# Mutating a minibinder against a galactose mutarotase-like enzyme

The target is a galactose mutarotase-like enzyme from Rhodobacterales.

Target sequence: MPDMPRAARHRLPDMVGDLRQLASVQRIALRDGPDAGQPLIAFSTGGGLTFDVKENASLDIRSLHYRGIPVGWRHPAGDQHNRERALTGFLVTCGLENVRAPRDGMAQHGTLALSPVRLTGLGEDWDAAVPHLHVTGEITHPMPCGAVLRLRRRLSAPIGGASLMIEDEVTNVSALPAEMMILYHLNFGFPLAAPGCEVRLGADRLMGIDAAGDKPPPSTPDVPHCRETHGAAITLHRPPLGSWPGIGARLTTRGDTLPYIQTWRDARPARNILALEPVNCDLRPNGTSGPGTRLAPGATWHSSLTLSFD

Starting binder sequence: SVSEFERIKERAREAFESMGGADEDEIAQAANLAYEADFDEEDVVKNAPEILEKVRAQRERERRR

Structure prediction before any mutation:
Amino acid sequence: MPDMPRAARHRLPDMVGDLRQLASVQRIALRDGPDAGQPLIAFSTGGGLTFDVKENASLDIRSLHYRGIPVGWRHPAGDQHNRERALTGFLVTCGLENVRAPRDGMAQHGTLALSPVRLTGLGEDWDAAVPHLHVTGEITHPMPCGAVLRLRRRLSAPIGGASLMIEDEVTNVSALPAEMMILYHLNFGFPLAAPGCEVRLGADRLMGIDAAGDKPPPSTPDVPHCRETHGAAITLHRPPLGSWPGIGARLTTRGDTLPYIQTWRDARPARNILALEPVNCDLRPNGTSGPGTRLAPGATWHSSLTLSFD
Amino acid sequence: SVSEFERIKERAREAFESMGGADEDEIAQAANLAYEADFDEEDVVKNAPEILEKVRAQRERERRR
Repeated sequence: MPDMPRAARHRLPDMVGDLRQLASVQRIALRDGPDAGQPLIAFSTGGGLTFDVKENASLDIRSLHYRGIPVGWRHPAGDQHNRERALTGFLVTCGLENVRAPRDGMAQHGTLALSPVRLTGLGEDWDAAVPHLHVTGEITHPMPCGAVLRLRRRLSAPIGGASLMIEDEVTNVSALPAEMMILYHLNFGFPLAAPGCEVRLGADRLMGIDAAGDKPPPSTPDVPHCRETHGAAITLHRPPLGSWPGIGARLTTRGDTLPYIQTWRDARPARNILALEPVNCDLRPNGTSGPGTRLAPGATWHSSLTLSFD
Repeated sequence: SVSEFERIKERAREAFESMGGADEDEIAQAANLAYEADFDEEDVVKNAPEILEKVRAQRERERRR
């Protein structure tokens, strides 16, 4: 199907009972458990990628699977609708007033995560030059300084493909200047976070997961490490592991607006997180961030992230 | 919370004093690591050697950046 010529696509209705059997975007809600009632937007690309977007919590990503293999991580306490659980799931978007350590009365990673969303559109566009699935929404984010930022997010995924794109637009819609910080906390879990897993920035090895041997598990996470990307892609590769096939992920970002990649590892039992974190600001020696991106009144900041699997 | 972070930070400072001390950047990073780990003050004490070791290892890695 992904290789079908454009002219042959008009024959797809003869081949199926419903185009949505091939690929779809559906609004759903969880019915029980710690996340009962959580509204989600379920994406199925038809090319092996499925993921659930949190409809009314920043349009972050709860879970993601490639060819049935889970990619993300989930906190033991579930994805509760409160700020103590903001880091659970595959993508948590942090900001916009602060990322990393608390500062100037601002909480760790700010208050963007779990923000209510005005949903502005979703669906399947079979007729586009590249058929795709999409969702769009916006968030109004008051800043401690008195400025007001508006985040508009579009998530999209090619039909028949194994990739997704996040395009964000942050506009200062107020008369006061603002310093904006944003960090995309992508949480990879088991079975990707397993021995043999390796992360590279271009050709440069950033980190990996070695066999534990006889060493006891750590009792703390690692301190994060931050690098400038200089436009290079970030790749994650895990070789075959028992019955799980080898799997790769490739992350590309708009390097002029997201110049840094942060990596973080928590190897504690019941965590086992490997995080890749595009971010617009550097890590300082004391764990705080800065400087961020200054947005004059009316100014707009743009980002894009593409995540693909093979 | 911010106040919980400051309590964790002060506890780390106290624990490190009994281990030969640490500078302010090390203490701040230790507090951030402990806070991300969901540690209470007792956890900070129990894990102080591992916390300081990791903070110092990362500091060395940053010097090579």

All structures and binding effects here are computed predictions, presumably reasonable guesses but not measurements.

## Candidate 1: Glu50His

Glu50, in binder helix 3, lies against target Ser219 and Thr220 and hydrogen bonds to their side chains and backbone. The Glu50His variant's predicted binding falls short of the starting design, which remains the baseline.

Histidine only grazes these residues. A carboxylate can accept several hydrogen bonds from hydroxyls and backbone amides, an arrangement the ring probably cannot reproduce.

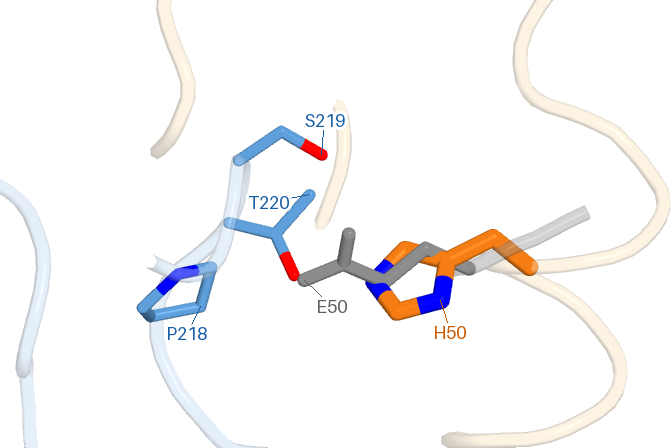
Glu50His, with the old side chain in gray, the new one in orange, and target Pro218, Ser219 and Thr220 in blue. Dashes in these pictures mark polar contacts in a single prediction; the text follows the consensus of the predictions, so the two can differ.

## Candidate 2: Leu33Phe and Glu62Arg

Leu33, in binder helix 2, rests on target Thr220 and Pro221, while Glu62, in helix 3, hydrogen bonds to target His225. For this pair, predicted binding is much lower, and both mutations are dropped.

Phenylalanine additionally reaches target Val223, and arginine trades target His225 for Asp282 and Leu283. However, binder Glu50 loses part of its hold on target Ser219. The larger side chains may shift the binder's seating, though neither can be blamed individually.

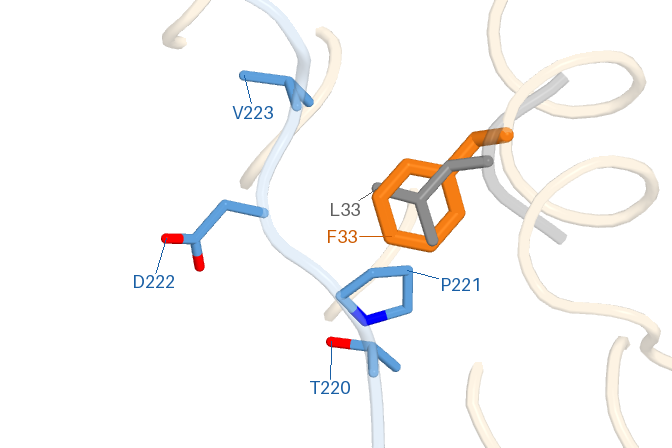
Leu33Phe beside target Thr220, Pro221 and Val223.

## Candidate 3: Lys54Arg and Glu62Pro

In binder helix 3, Lys54 hydrogen bonds to the side chain and backbone of target Thr220 and forms a salt bridge with target Asp222. Binder Glu62 bonds to target His225. Once both mutations are introduced, modelled binding weakens, so the baseline stands.

Arginine keeps the salt bridge but loses the backbone bond. Proline still reaches target His225 through its backbone, but lacks the amide hydrogen that supports a helix. Either change could be costly.

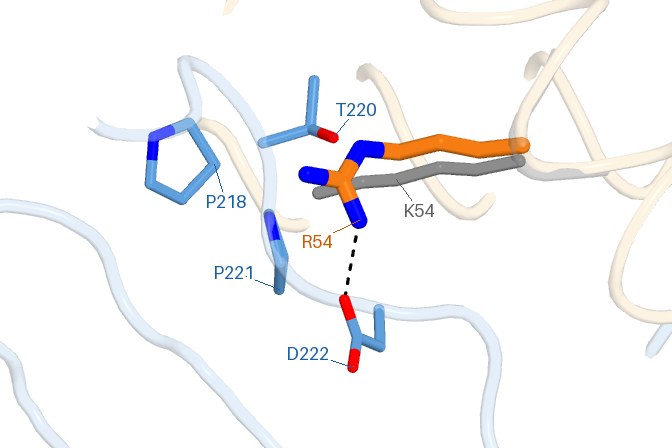
Lys54Arg near target Thr220, Pro221 and Asp222.

## Candidate 4: Phe39Val

Phe39, in the loop after binder helix 2, leans on target Thr220. The binder with Phe39Val is predicted to underperform the baseline and is set aside.

Valine loses that contact and merely brushes target Arg85 and Arg268. It is probably too short to span the gap the aromatic ring fills.

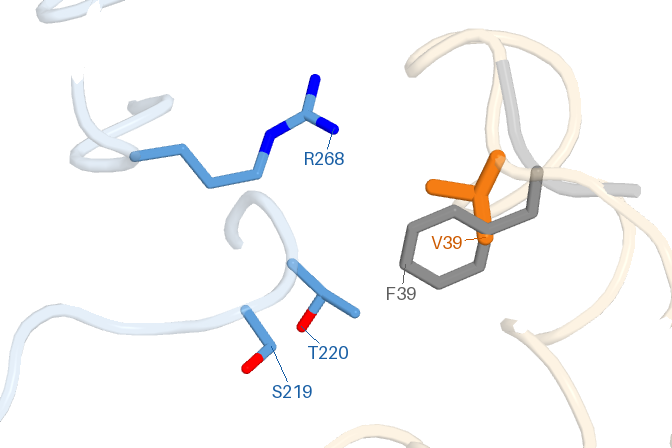
Phe39Val with target Ser219, Thr220 and Arg268.

## Candidate 5: Arg59Val

Arg59, in binder helix 3, has no consistent partner on the target. In the predictions, Arg59Val seems to help binding, and it enters the baseline.

Valine lightly touches target Pro285, which binder Gln29 now also engages, and binder Glu4 gains a salt bridge to target Arg85. A compact nonpolar group may suit the proline ring better than a long charged one, but so faint a contact hardly explains the gain alone.

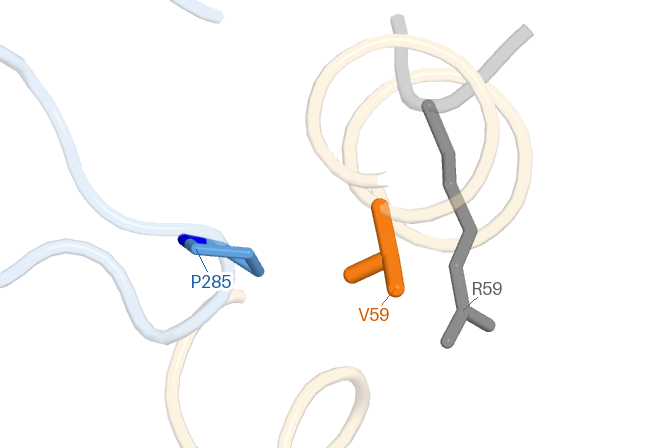
Arg59Val next to target Pro285.

## Candidate 6: Ala28Asn and Gln58His

Ala28, in binder helix 2, touches target Asn286. Gln58, in helix 3, contacts target Val223 and hydrogen bonds to the backbone of target Pro224. This variant's computed binding surpasses the baseline's, and both mutations are kept.

Asparagine hydrogen bonds to the backbone of target Asn286, as does the backbone of binder Gln29. Histidine stays against target Val223 but gives up glutamine's hydrogen bond. Better anchoring of the target's Asn286 loop is a plausible explanation, although neither mutation is tested alone.

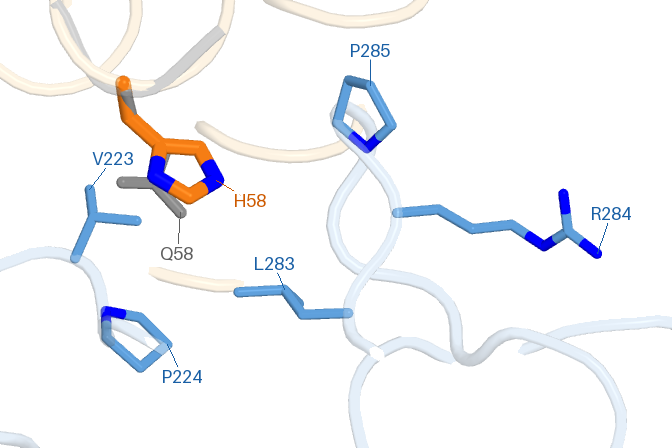
Gln58His among target Val223, Pro224, Leu283 and Pro285.

## Candidate 7: Phe5Leu

Phe5, in binder helix 1, sits against target Pro102. For Phe5Leu, expected binding is lower, so phenylalanine stays.

Leucine only skims target Ala101 and Pro102, and binder Asn32 loses its hydrogen bond to target Gln108. Aromatic rings often pair well with proline, and branched leucine probably offers a poorer surface.

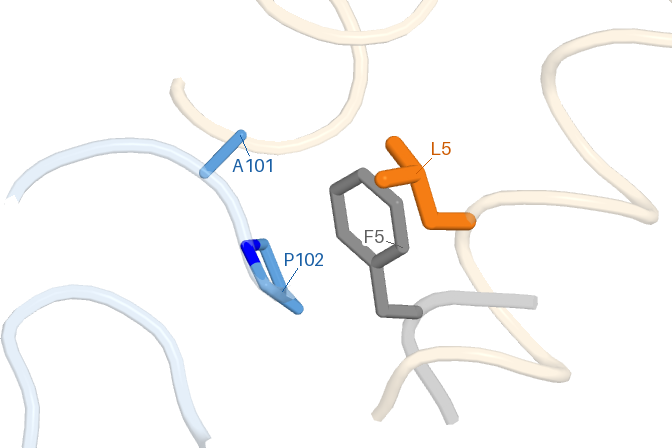
Phe5Leu beside target Ala101 and Pro102.

## Candidate 8: Ala30Gly and Asp38Glu

Ala30, in binder helix 2, makes no lasting target contact. Asp38, in the following loop, hydrogen bonds to target His81 and forms a salt bridge with target Arg85. With both mutations, the design becomes a tighter binder in the prediction and takes over as baseline.

Glutamate switches partners, packing against and hydrogen bonding to target His75 while pairing with target Arg271. Its extra methylene may carry the charge to a better site. Glycine makes no stable contact, but an indirect contribution cannot be excluded.

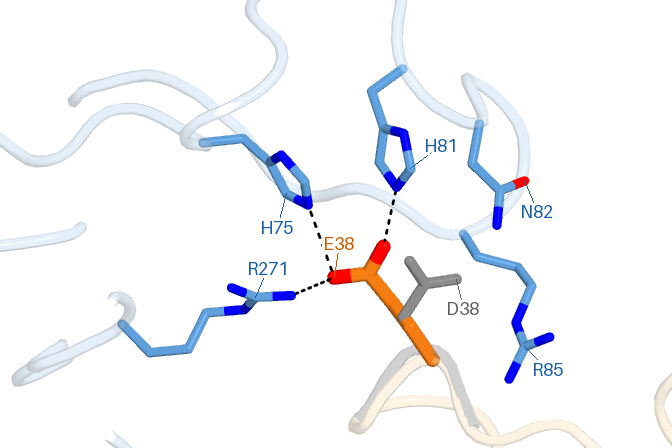
Asp38Glu amid target His75, His81, Arg85 and Arg271.

## Candidate 9: Leu33Val and Glu36Asn

In binder helix 2, Leu33 touches target Thr220 and Pro221, and Glu36 now lies against target Trp264. The binder with both mutations is predicted to match the baseline, so neither is adopted.

Valine retains only target Pro221, while binder Ile51 picks up target Thr220. Asparagine exchanges the tryptophan contact for a hydrogen bond to target Gln108. These trades may roughly cancel.

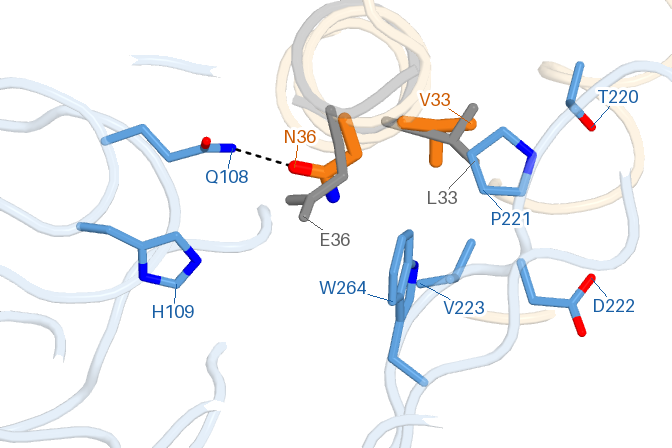
Glu36Asn and Leu33Val with target Gln108, Thr220, Pro221 and Trp264.

## Candidate 10: Lys54Arg and Glu62Pro

In the current baseline, binder Lys54 bonds to target Thr220, Asp222 and the Pro221 backbone, and binder Glu62 rests on target Pro285. Here the pair seems to hurt predicted binding severely, and it is discarded.

Arginine keeps the side-chain interactions but loses the backbone bonds to target Thr220 and Pro221, while proline has no steady partner. The penalty may exceed candidate 3's because lysine now has more to lose, though helix distortion by proline could also contribute.

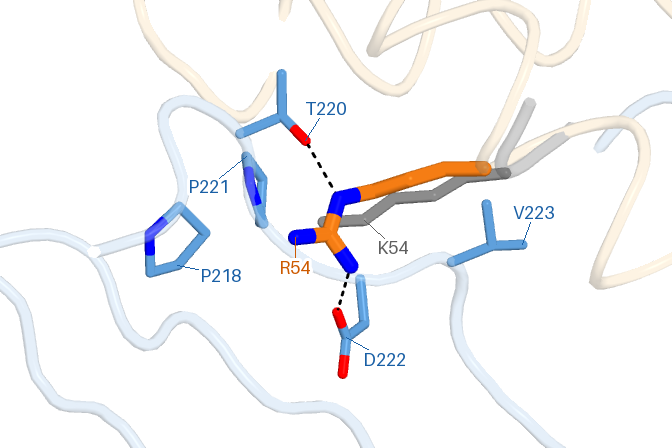
Lys54Arg alongside target Thr220, Pro221, Asp222 and Val223.

## Candidate 11: Phe5Asp

Binder Phe5 still lays its ring against target Pro102. The Phe5Asp variant's modelled binding trails the baseline's, and the mutation is not kept.

Aspartate touches target Pro102 and forms a salt bridge with target Arg85, but binder Glu4 and Phe39 each lose a contact with that arginine. Together with Phe5Leu, this suggests that a broad aromatic face matters here more than simply touching the proline.

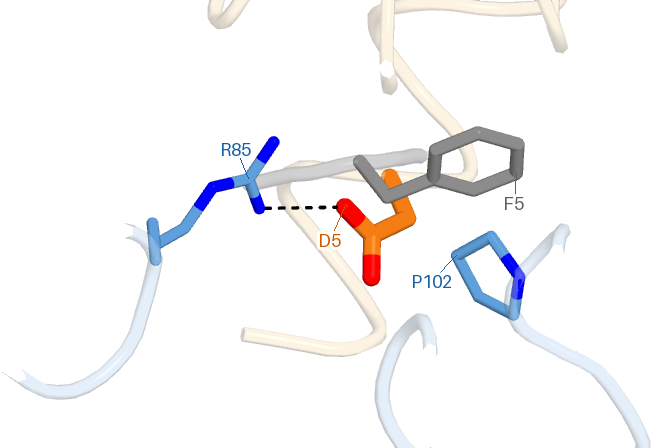
Phe5Asp near target Arg85 and Pro102.

## Candidate 12: Ala37Asp and Asn47Trp

Ala37, ending binder helix 2, touches target Pro221 and bonds through its backbone to target Arg268. Asn47, in helix 3, hydrogen bonds to target Ser219 and contacts Thr220 beside it. For this pair, computed binding is far lower, leaving the baseline unchanged.

Aspartate gains a salt bridge to target Arg268 but sits near the negative target Asp266. Tryptophan covers target Ser219 and Thr220 without hydrogen bonding, and binder Glu50 loses a bond to that serine. Charge repulsion, lost hydrogen bonds or both could be responsible.

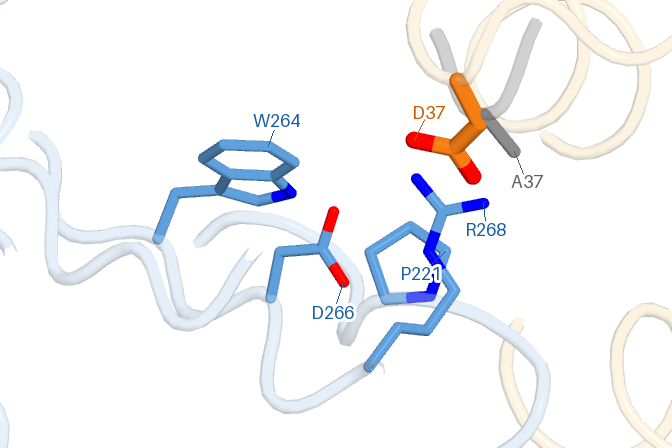
Ala37Asp among target Pro221, Trp264, Asp266 and Arg268.

## Candidate 13: Ala34Val and Tyr35Glu

In binder helix 2, Ala34 just grazes target Arg85. Its neighbor Tyr35 lies against target Arg85 and Gln108, with a backbone hydrogen bond to the arginine. Once both are mutated, the binder is expected to bind more weakly, so the baseline holds.

Valine finds no regular partner and glutamate keeps only target Gln108. Binder Glu4 and Phe39 also let go of target Arg85. The tyrosine ring may help position that arginine, though valine's effect cannot be separated out.

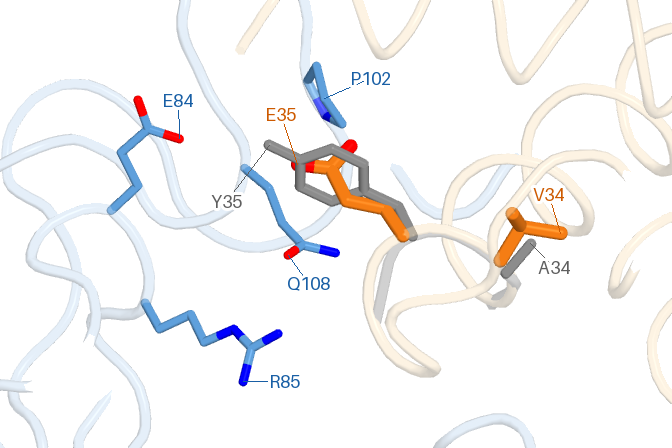
Tyr35Glu and Ala34Val with target Glu84, Arg85, Pro102 and Gln108.

## Candidate 14: Leu33Val

Binder Leu33, which contacts target Thr220 and Pro221, is now mutated alone. Leu33Val seems to matter little for predicted binding, and leucine is retained.

As in candidate 9, valine keeps target Pro221 while binder Ile51 meets target Thr220, perhaps compensating for the shorter side chain. Binder Glu36 leaves target Trp264 at no evident net cost.

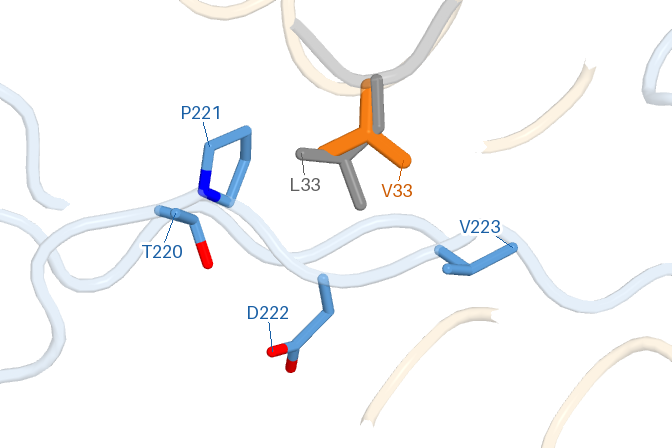
Leu33Val beside target Thr220, Pro221, Asp222 and Val223.

## The resulting design

The best design is candidate 8, carrying Ala28Asn, Ala30Gly, Asp38Glu, Gln58His and Arg59Val. Its predicted binding is far better than the starting design's, and its interface is modelled with confidence.

Final sequence: SVSEFERIKERAREAFESMGGADEDEINQGANLAYEAEFDEEDVVKNAPEILEKVRAHVERERRR

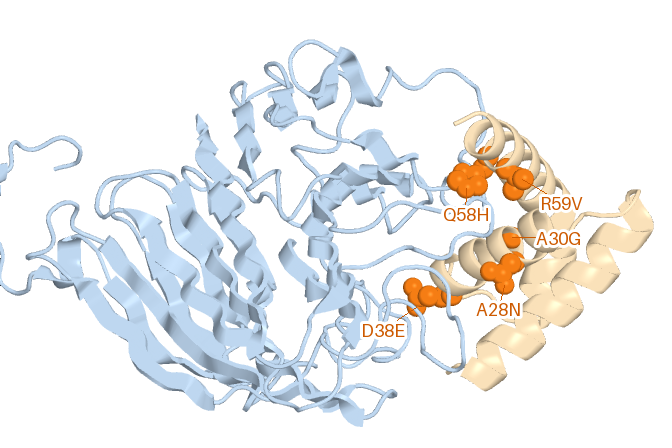
The final complex, with the target in pale blue, the binder in pale orange and the mutated side chains as orange spheres.

## What this target wants from a binder

Along the target loop from Ser219 to Asp222, the predictions favor hydrogen bonding by binder Glu50, and probably by Asn47 and Lys54, which change only in paired mutations. They also favor aromatic rings: binder Phe5 on target Pro102, binder Phe39 on target Thr220 and, less certainly, binder Tyr35 on target Arg85. Binder position 33 accepts either leucine or valine.

Near target Pro285, compact valine is preferred to arginine at binder position 59. Paired mutations support binder Asn28 bonding to target Asn286, binder His58 against target Val223 and Leu283, and binder Glu38 reaching target His75 and Arg271.

The predictions argue against removing those aromatic rings or trading hydrogen bonds for bulk. More tentatively, they discourage proline at binder position 62 and an acid at position 37, close to target Asp266. A new salt bridge is not enough by itself, since several candidates gain one while losing predicted binding strength.